Mutating a nanobody against a clostridial transposase domain

The starting design was a 119-residue nanobody (VHH) modelled against a transposase InsH N-terminal domain-containing protein from Clostridia. All structures and binding effects described here were computed, and none was measured.

Target sequence: MLGAWRSHSDYQSFLVENIQPIYASDKNRVLQFSEALSKLYNLDLDVLKPVLEPYYSNTGSPAKNQPEVFRSFVLMSLLKCHSITKWVYMLHHDDLLCYMIGVSPDNIPGVGTHYDLINRL

Starting nanobody sequence: QVQLVESGGGLVQAGGSLRLSCAASGYTSSIVYDGWYRQAPGKERELVAGIIVISGKTYYADSVKGRFTISRDNAKNTVYLQMNSLKPEDTAVYYCAALVARYIWYDYWGQGTQVTVSS

Modelled complex:
């Protein structure tokens, strides 16, 4: 079943909250992703929640962080990364990428979590 | 384009107060974040206070917490920095900046306003 779902506006606040100190110290690090930031900032996933719900079983542990995993695939595509294993490695090595998908660096979705979303859809 | 115009700087004695204003014009509906930064001679520019437009959530450098207050008048597209209990260490050029989200993310900066706090 679907677990906790961070709303689009809460994601937008999270993103700006976490990137502003990086922007303050090294603005070019943030602005190199200017196009991806705009696309992710404006991607409203809240309308997808009722559409996605039938693909989740009513038993077992709730599937948490699903909008974040979805954004992970979007960002992976925008950066032209074609390997989930390489992509998860990149997430573990760049806190800015983590914030862009909507997670803190200590809560990164693993390789298995990414494949779980693919296998549901 | 966003244009930022700062005002309210000046000379003040320690313990005094100043209020800085930053008026934005142009594509102001795309501003997602406003910040006040400062730079003292020979030092790096540092964040003083920030405000997230959509939520109103505010952030402060530890050195100014409890003394400075950032606020935003969304109808006037103006951000303010109320500076109380000023110290000589607060002497710097103060800049406002806006982070703008349109097709790409861009930043815009004001010209700076001098704040001098005499002991």
């Amino acid at each position: 079943m679907l677990g906790a779902w961070r709303s689009h506006s809460d994601y937008q606040s999270f993103l700006v909250e976490n990137i502003q100190p990086i922007y303050a110290s090294d603005k070019n690090r943030v602005l190199q992703f200017s196009e991806a930031l705009s696309k992710l900032y404006n991607l409203d996933l809240d309308v997808l929640k009722p559409v996605l719900e039938p693909y989740y079983s009513n038993t077992g542990s709730p599937a948490k962080n699903q909008p974040e995993v979805f954004r992970s695939f979007v960002l992976m595509s925008l950066l032209k990364c074609h390997s989930i294993t390489k992509w998860v490695y990149m997430l573990h090595h760049d806190d800015l990428l983590c914030y862009m998908i909507g997670v803190s660096p200590d809560n990164i979705p693993g390789v298995g979590t990414h494949y779980d979303l693919i296998n549901r859809l | 384009q966003v244009q930022l115009v700062e005002s309210g700087g000046g000379l003040v004695q320690a313990g005094g107060s100043l209020r800085l204003s930053c008026a934005a014009s142009g594509y102001t509906s795309s501003i997602v974040y406003d910040g006040w930064y400062r730079q003292a001679p020979g030092k790096e520019r540092e964040l003083v206070a920030g405000i997230i437009v959509i939520s109103g959530k505010t952030y402060y450098a530890d050195s100014v917490k409890g003394r400075f207050t950032i606020s935003r008048d969304n109808a006037k597209n103006t951000v303010y920095l109320q500076m109380n209990s000023l110290k000589p260490e607060d002497t710097a050029v103060y800049y406002c900046a806006a982070l703008v989200a349109r097709y790409i993310w861009y930043d815009y900066w004001g010209q700076g306003t001098q704040v001098t706090v005499s002991s």

Residues are numbered sequentially along each chain, not by an antibody numbering scheme.

The nanobody sat against a helical surface of the target, using all three of its CDR loops. In CDR1, V32 lay against target V16 and Y41, while Y33 touched target V16 and hydrogen-bonded to target Q20. In CDR2, I52 covered target V16 and E17, I54 reached target S9 and Q12, and K57 formed a salt bridge with target E17.

In CDR3, W105 nestled among target L15, I19, S34, L37, S38 and Y41, with its backbone hydrogen-bonded to target S34. The backbones of R102 and Y103 bonded to target S38, I104 rested on target S34 and E35, and L99 leaned on target Y23. D107 hydrogen-bonded to that same tyrosine and formed a salt bridge with target K27.

Each design below added one mutation to the incumbent, meaning the best design up to that point, and was compared with it.

1. Binding-wise, the Y103L variant was predicted to be unchanged. This CDR3 tyrosine had engaged target S38 through a backbone hydrogen bond, whereas leucine only grazed target E35 and S38. Binder D107 also lost its packing against target K27. Neither the aromatic ring nor that backbone bond appeared to be essential, and the starting design remained the incumbent.

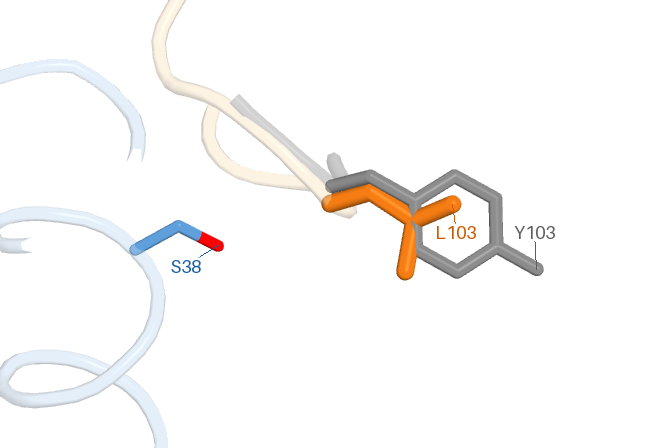
Y103L beside target S38, with the old side chain in gray, the new one in orange and target residues in blue. The close-ups each come from a single predicted structure, whose polar contacts are dashed; only those that persist from model to model count as bonds in the text.

2. When W105D was introduced into the incumbent, predicted binding to the target was greatly weakened. The CDR3 tryptophan had filled a largely hydrophobic patch that included target L15, I19, L37 and Y41, and with aspartate the nanobody could no longer be placed reliably. A short, charged side chain probably covers too little of this patch and pays heavily for being taken out of water. The mutation was discarded.

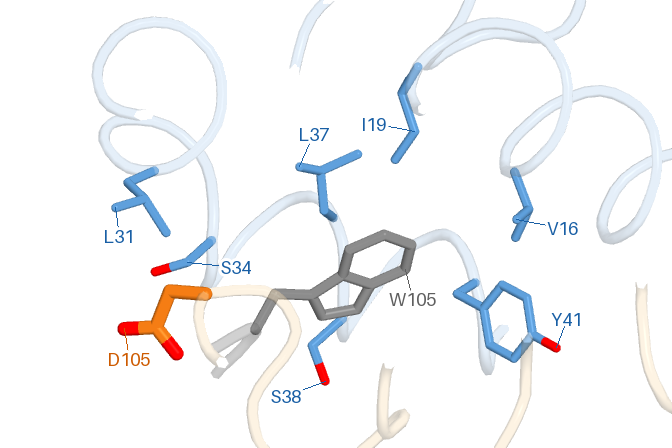
W105D among target V16, I19, L31, S34, L37, S38 and Y41.

3. The model suggested that I52R left affinity for the target far lower than before. The CDR2 isoleucine had lain against target V16 and E17, and the arginine variant had no dependable bound position. A nearby glutamate might seem to invite a positive charge, but this site probably needs a compact, nonpolar side chain to cover the valine. The incumbent kept I52.

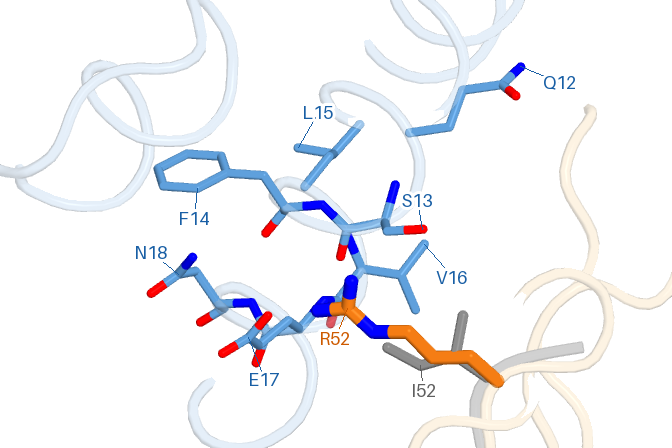
I52R, laid onto the earlier design's pose, with target residues Q12 through N18.

4. Introducing Y59D gave steady predicted binding. The CDR2 tyrosine had only brushed target E17 and Q20, and aspartate made no persistent contact at all. Elsewhere, binder S55 gained a hydrogen bond to target S13, while binder W105 lost its backbone-to-backbone bond with target S34 and binder D107 stopped packing against target K27. In this design, position 59 seemed too peripheral to matter much, and the mutation was not kept.

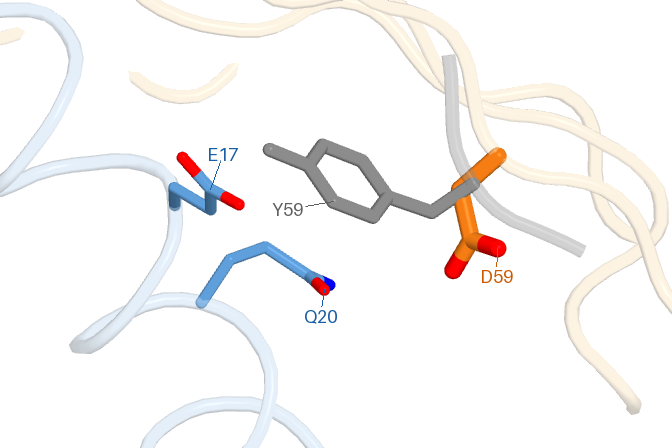
Y59D near target E17 and Q20.

5. With L99F, the modelled hold of the binder on the target was essentially unchanged. The CDR3 leucine had touched target Y23, and the larger phenylalanine reached target Q20 as well. Binder W105, however, traded its contacts with target L15 and S38 for one with V16. Binder S55 gained a bond to target S13, and binder D107 lost its packing against target K27. Gains and losses may simply have cancelled, and the starting design stayed in place.

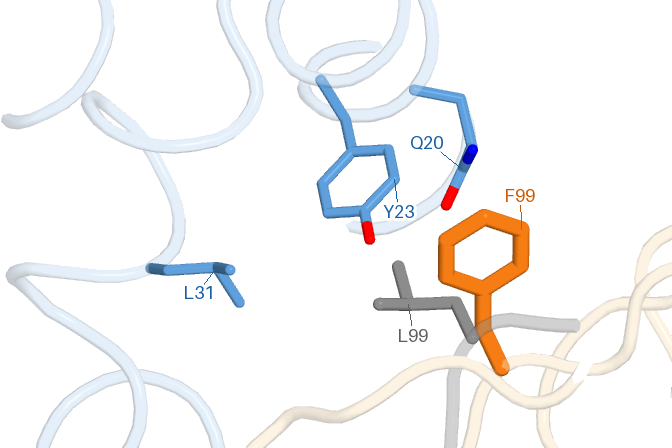
L99F with target Q20, Y23 and L31.

6. Binding-wise, the R102G variant was predicted to be improved. This CDR3 arginine had bonded to target S38 only through its backbone, and glycine preserved that bond. The one new contact was between binder D107 and target L31, so the contacts explain little of the gain. Glycine can adopt backbone angles that other residues resist, and it may have let the loop settle more comfortably. The R102G design became the incumbent.

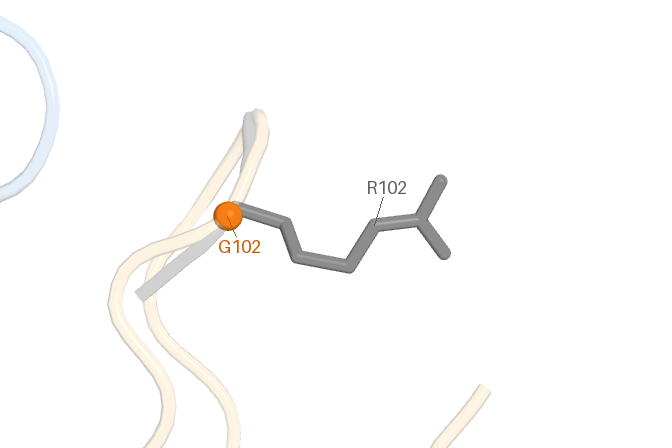
R102G, with no target residue near enough to be drawn.

7. When W105F was introduced into the incumbent, predicted binding was improved. Phenylalanine gave up the tryptophan's contact with target L15 but still met target I19, S34, L37, S38 and Y41, and the backbone bond to target S34 survived. Binder Y103 lost its backbone bond to target S38, and binder D107 lost its packing against target K27 and L31. The gain therefore did not come from additional contacts. The smaller ring may have fitted more easily while keeping the patch covered. W105F was carried forward with R102G.

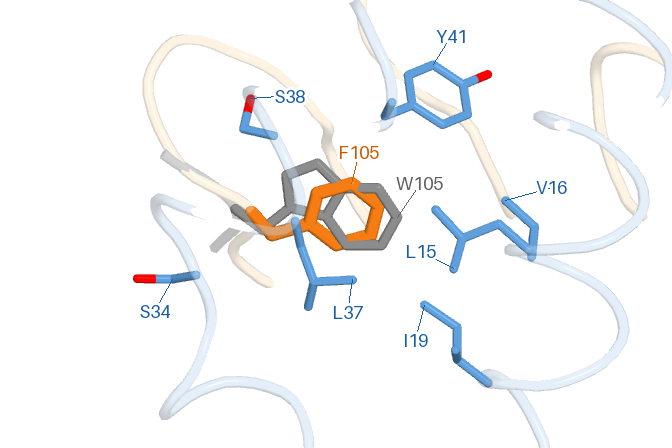
W105F among target L15, V16, I19, S34, L37, S38 and Y41.

8. The model suggested that F105L left affinity about where it was. Leucine kept the backbone bond to target S34 and the packing against target S34 and L37, but fell short of target I19, S38 and Y41. Binder A101 picked up a backbone hydrogen bond to target S38. Set beside the aspartate result, this suggested that nonpolar character mattered more here than an aromatic ring. The incumbent retained F105.

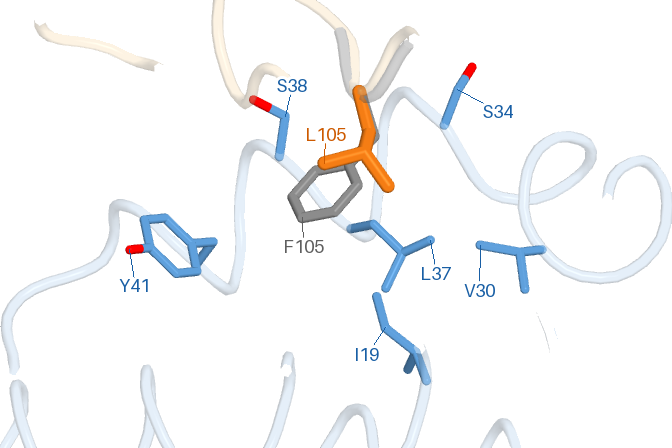
F105L among target I19, V30, S34, L37, S38 and Y41.

9. Introducing D107W gave looser predicted binding. The CDR3 aspartate had hydrogen-bonded to target Y23 and formed a salt bridge with target K27. Tryptophan replaced both interactions with packing against target Y23, V30 and L31. Binder L99 also lost touch with target Y23, although binder Y59 gained a hydrogen bond to target E17. The added hydrophobic contact apparently could not repay the loss of well-matched polar partners, and the mutation was dropped.

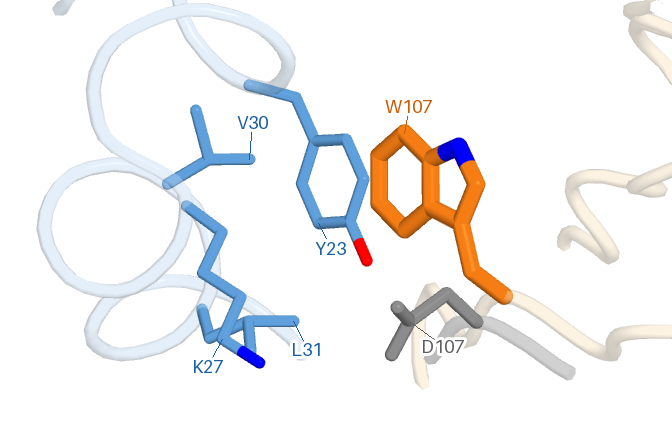
D107W with target Y23, K27, V30 and L31.

10. With D107E, the modelled hold of the binder on the target tightened. Glutamate preserved both the hydrogen bond to target Y23 and the salt bridge with target K27, and its packing shifted from the tyrosine to the lysine. Its extra methylene group plausibly let the same charge reach these partners more comfortably. Across the interface, binder S55 gained a hydrogen bond to target E17, binder K57 lost its salt bridge to that residue, and binder V32 and Y33 lost contact with target V16. D107E joined R102G and W105F in the incumbent.

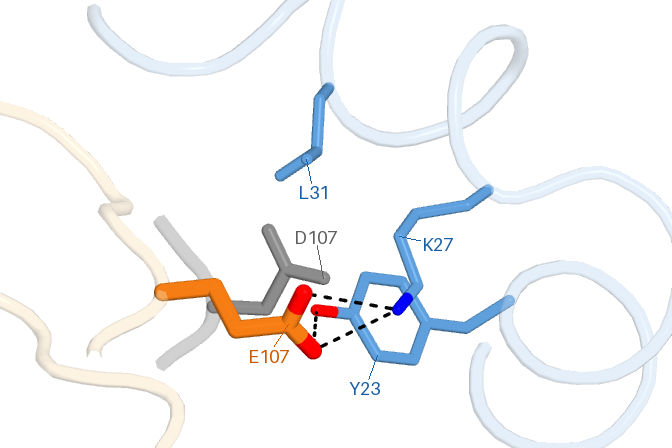
D107E with target Y23, K27 and L31.

11. Binding-wise, the L99W variant was predicted to be impaired. Where leucine had touched only target Y23, tryptophan spread across target V16, I19, Q20 and Y23. Its neighbours shifted too: binder F105 exchanged target S38 and Y41 for I19 and L31, and the packing of binder E107 moved from target K27 to Y23. The bulky ring seems to have won its contacts by disturbing the rest of CDR3, and it was not kept.

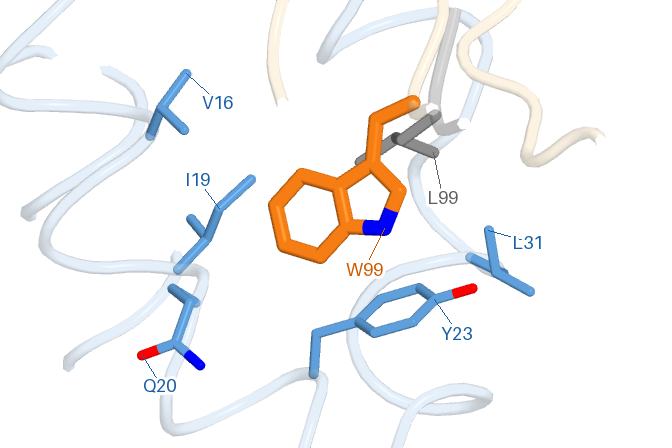
L99W with target V16, I19, Q20, Y23 and L31.

12. When S55D was introduced into the incumbent, predicted binding was left essentially unchanged. The CDR2 serine had hydrogen-bonded to target E17. Aspartate bonded to target S13 instead, while placing its negative charge close to that of the glutamate. The new bond may have made up for the old one, with any repulsion too mild to show. The incumbent kept S55.

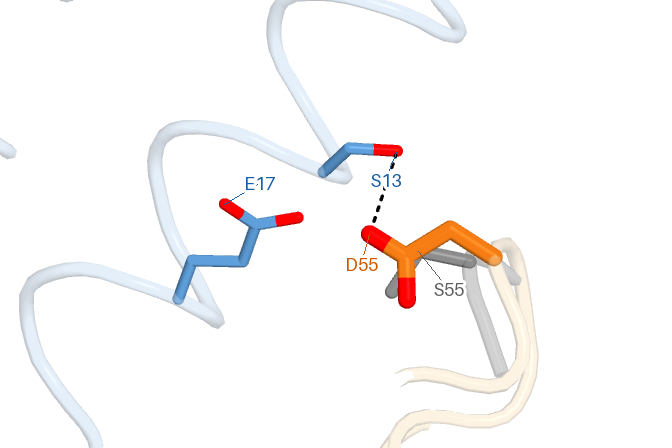
S55D near target S13 and E17.

13. The model suggested that Y59Q left affinity far lower than before. In this incumbent, unlike the starting design, the tyrosine rested against target Q20, and glutamine made only glancing contact there. Binder Y33 lost its hydrogen bond to target Q20, binder S55 its bond to target E17, and binder F105 its contact with target Y41. A new bond from framework Y37 to target Q20 and renewed CDR1 contacts with target V16 did not compensate. Position 59 had apparently become more important since Y59D was tried, and the tyrosine stayed.

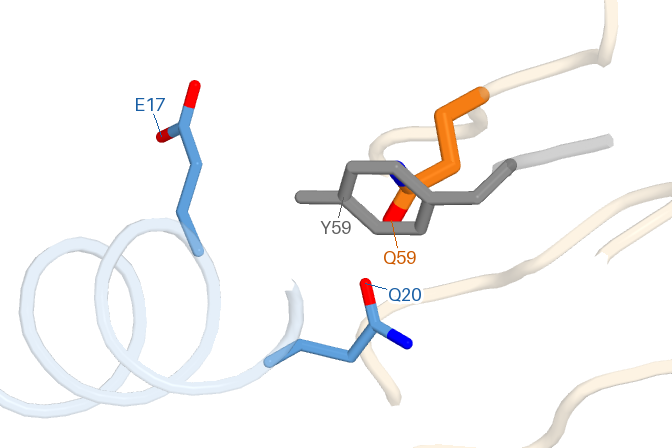
Y59Q near target E17 and Q20.

14. Introducing L99F again, now alongside R102G, W105F and D107E, gave much looser predicted binding. As before, phenylalanine added target Q20 to the leucine's contact with target Y23. In CDR2, I54 lost contact with target S13, S55 switched its bond from target E17 to S13, and K57 exchanged packing against target E17 for a salt bridge. Binder Y33 regained target V16. These shifts do not clearly explain so large a drop, but a mutation tolerated in one background was plainly costly in another. It was discarded.

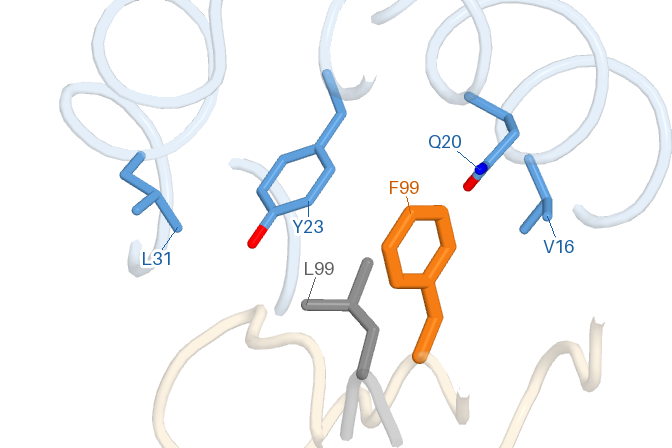
L99F with target V16, Q20, Y23 and L31.

15. With F105M, the modelled hold on the target was essentially unchanged. Methionine kept the backbone bond to target S34 and the packing against target S34, L37 and S38, giving up only target Y41. Like leucine, it seemed to supply enough nonpolar surface to stand in for the ring. It offered no advantage, so F105 remained.

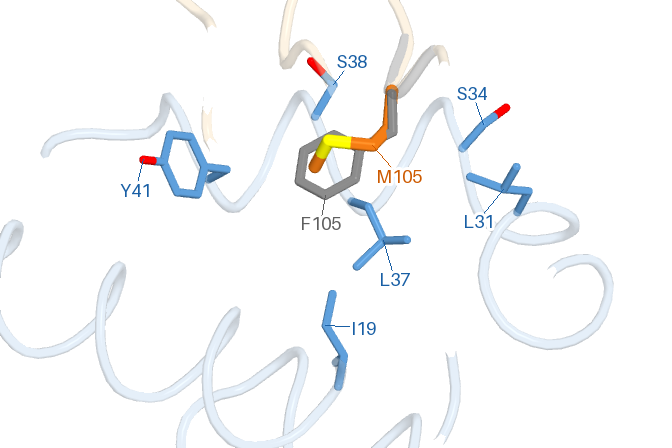
F105M among target I19, L31, S34, L37, S38 and Y41.

16. Binding-wise, the Y59K variant was predicted to be severely impaired. Lysine replaced the tyrosine's packing against target Q20 with a hydrogen bond to it. Binder I104 lost contact with target E35 and binder F105 with target S38, while binder S55 switched from target E17 to S13 and CDR1 regained target V16. Together with the glutamine result, this suggested that a flexible polar side chain could not replace the broad ring in this incumbent, even when it formed a bond. The mutation was not kept.

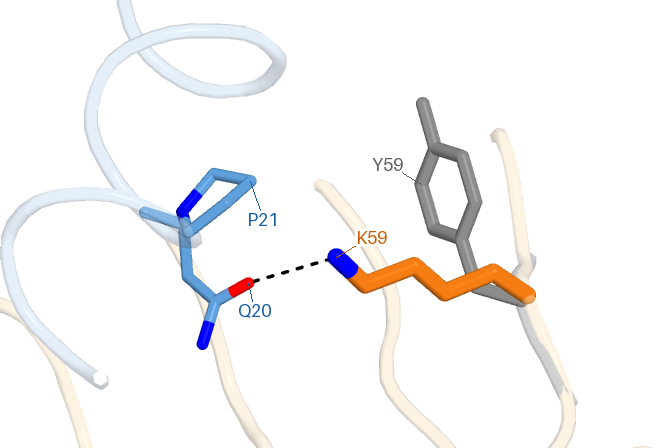
Y59K with target Q20 and P21, with the old binder laid onto the new pose.

17. When A101P was introduced into the incumbent, predicted binding was greatly weakened. The CDR3 alanine had touched target Y41 and made a backbone hydrogen bond to target N42. Proline kept the contact but lost the bond. It has no backbone amide hydrogen and restricts loop shape, either of which could have been responsible. Binder I54 also lost target S9 and Q12, while binder L47 gained contact with target A24 and binder F105 a further backbone bond to target S34. The incumbent kept A101.

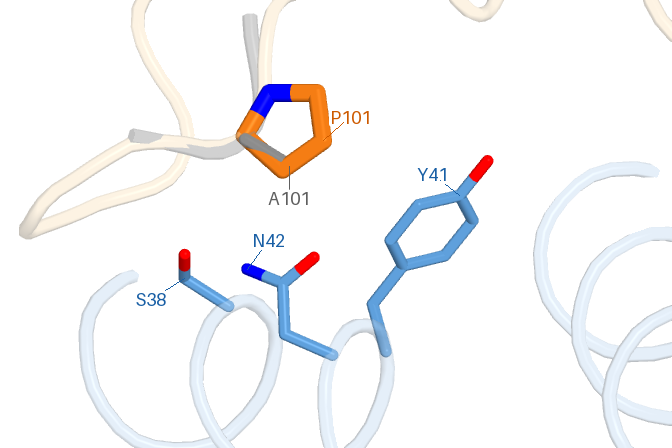
A101P with target S38, Y41 and N42.

The best design overall carried R102G, W105F and D107E, all in CDR3. It was predicted to bind far better than the starting nanobody, and its interface was modelled with confidence.

Final nanobody sequence: QVQLVESGGGLVQAGGSLRLSCAASGYTSSIVYDGWYRQAPGKERELVAGIIVISGKTYYADSVKGRFTISRDNAKNTVYLQMNSLKPEDTAVYYCAALVAGYIFYEYWGQGTQVTVSS

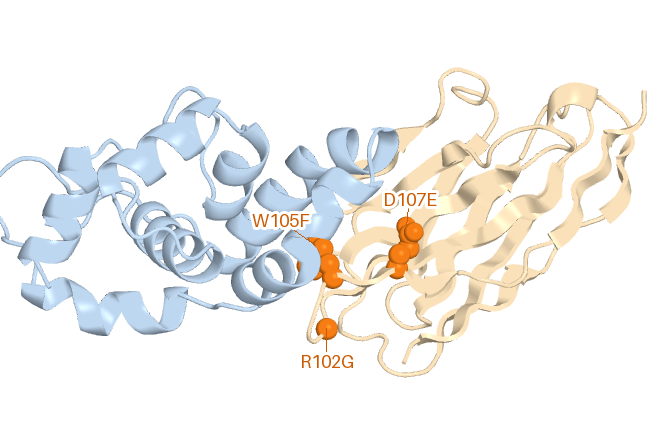
The whole final complex, with the target in pale blue, the binder in pale orange and the side chains that differ from the start as orange spheres.

For this target, the predictions favored a CDR3 with a hydrophobic residue at position 105, set against target L37 and its neighbours and bonded through the backbone to target S34. Phenylalanine did better than tryptophan, and leucine and methionine did about as well as phenylalanine. They also favored an acid at 107, preferably glutamate, to meet target Y23 and K27. Glycine at 102 and alanine at 101 suited a stretch whose backbone bonded to target S38 and N42, and a modest leucine at 99 suited target Y23.

In CDR2, the predictions favored keeping isoleucine at 52 over target V16 and E17, and tyrosine at 59 once it rested against target Q20. Positions 55 and 103 each tolerated the one substitution tried. Binder V32, Y33, I54, K57 and I104 also contacted the target but were never varied. The changes to avoid, by these predictions, were aspartate at 105, arginine at 52, proline at 101, tryptophan at 107 and, in the improved background, aromatic bulk at 99 or a flexible polar residue at 59.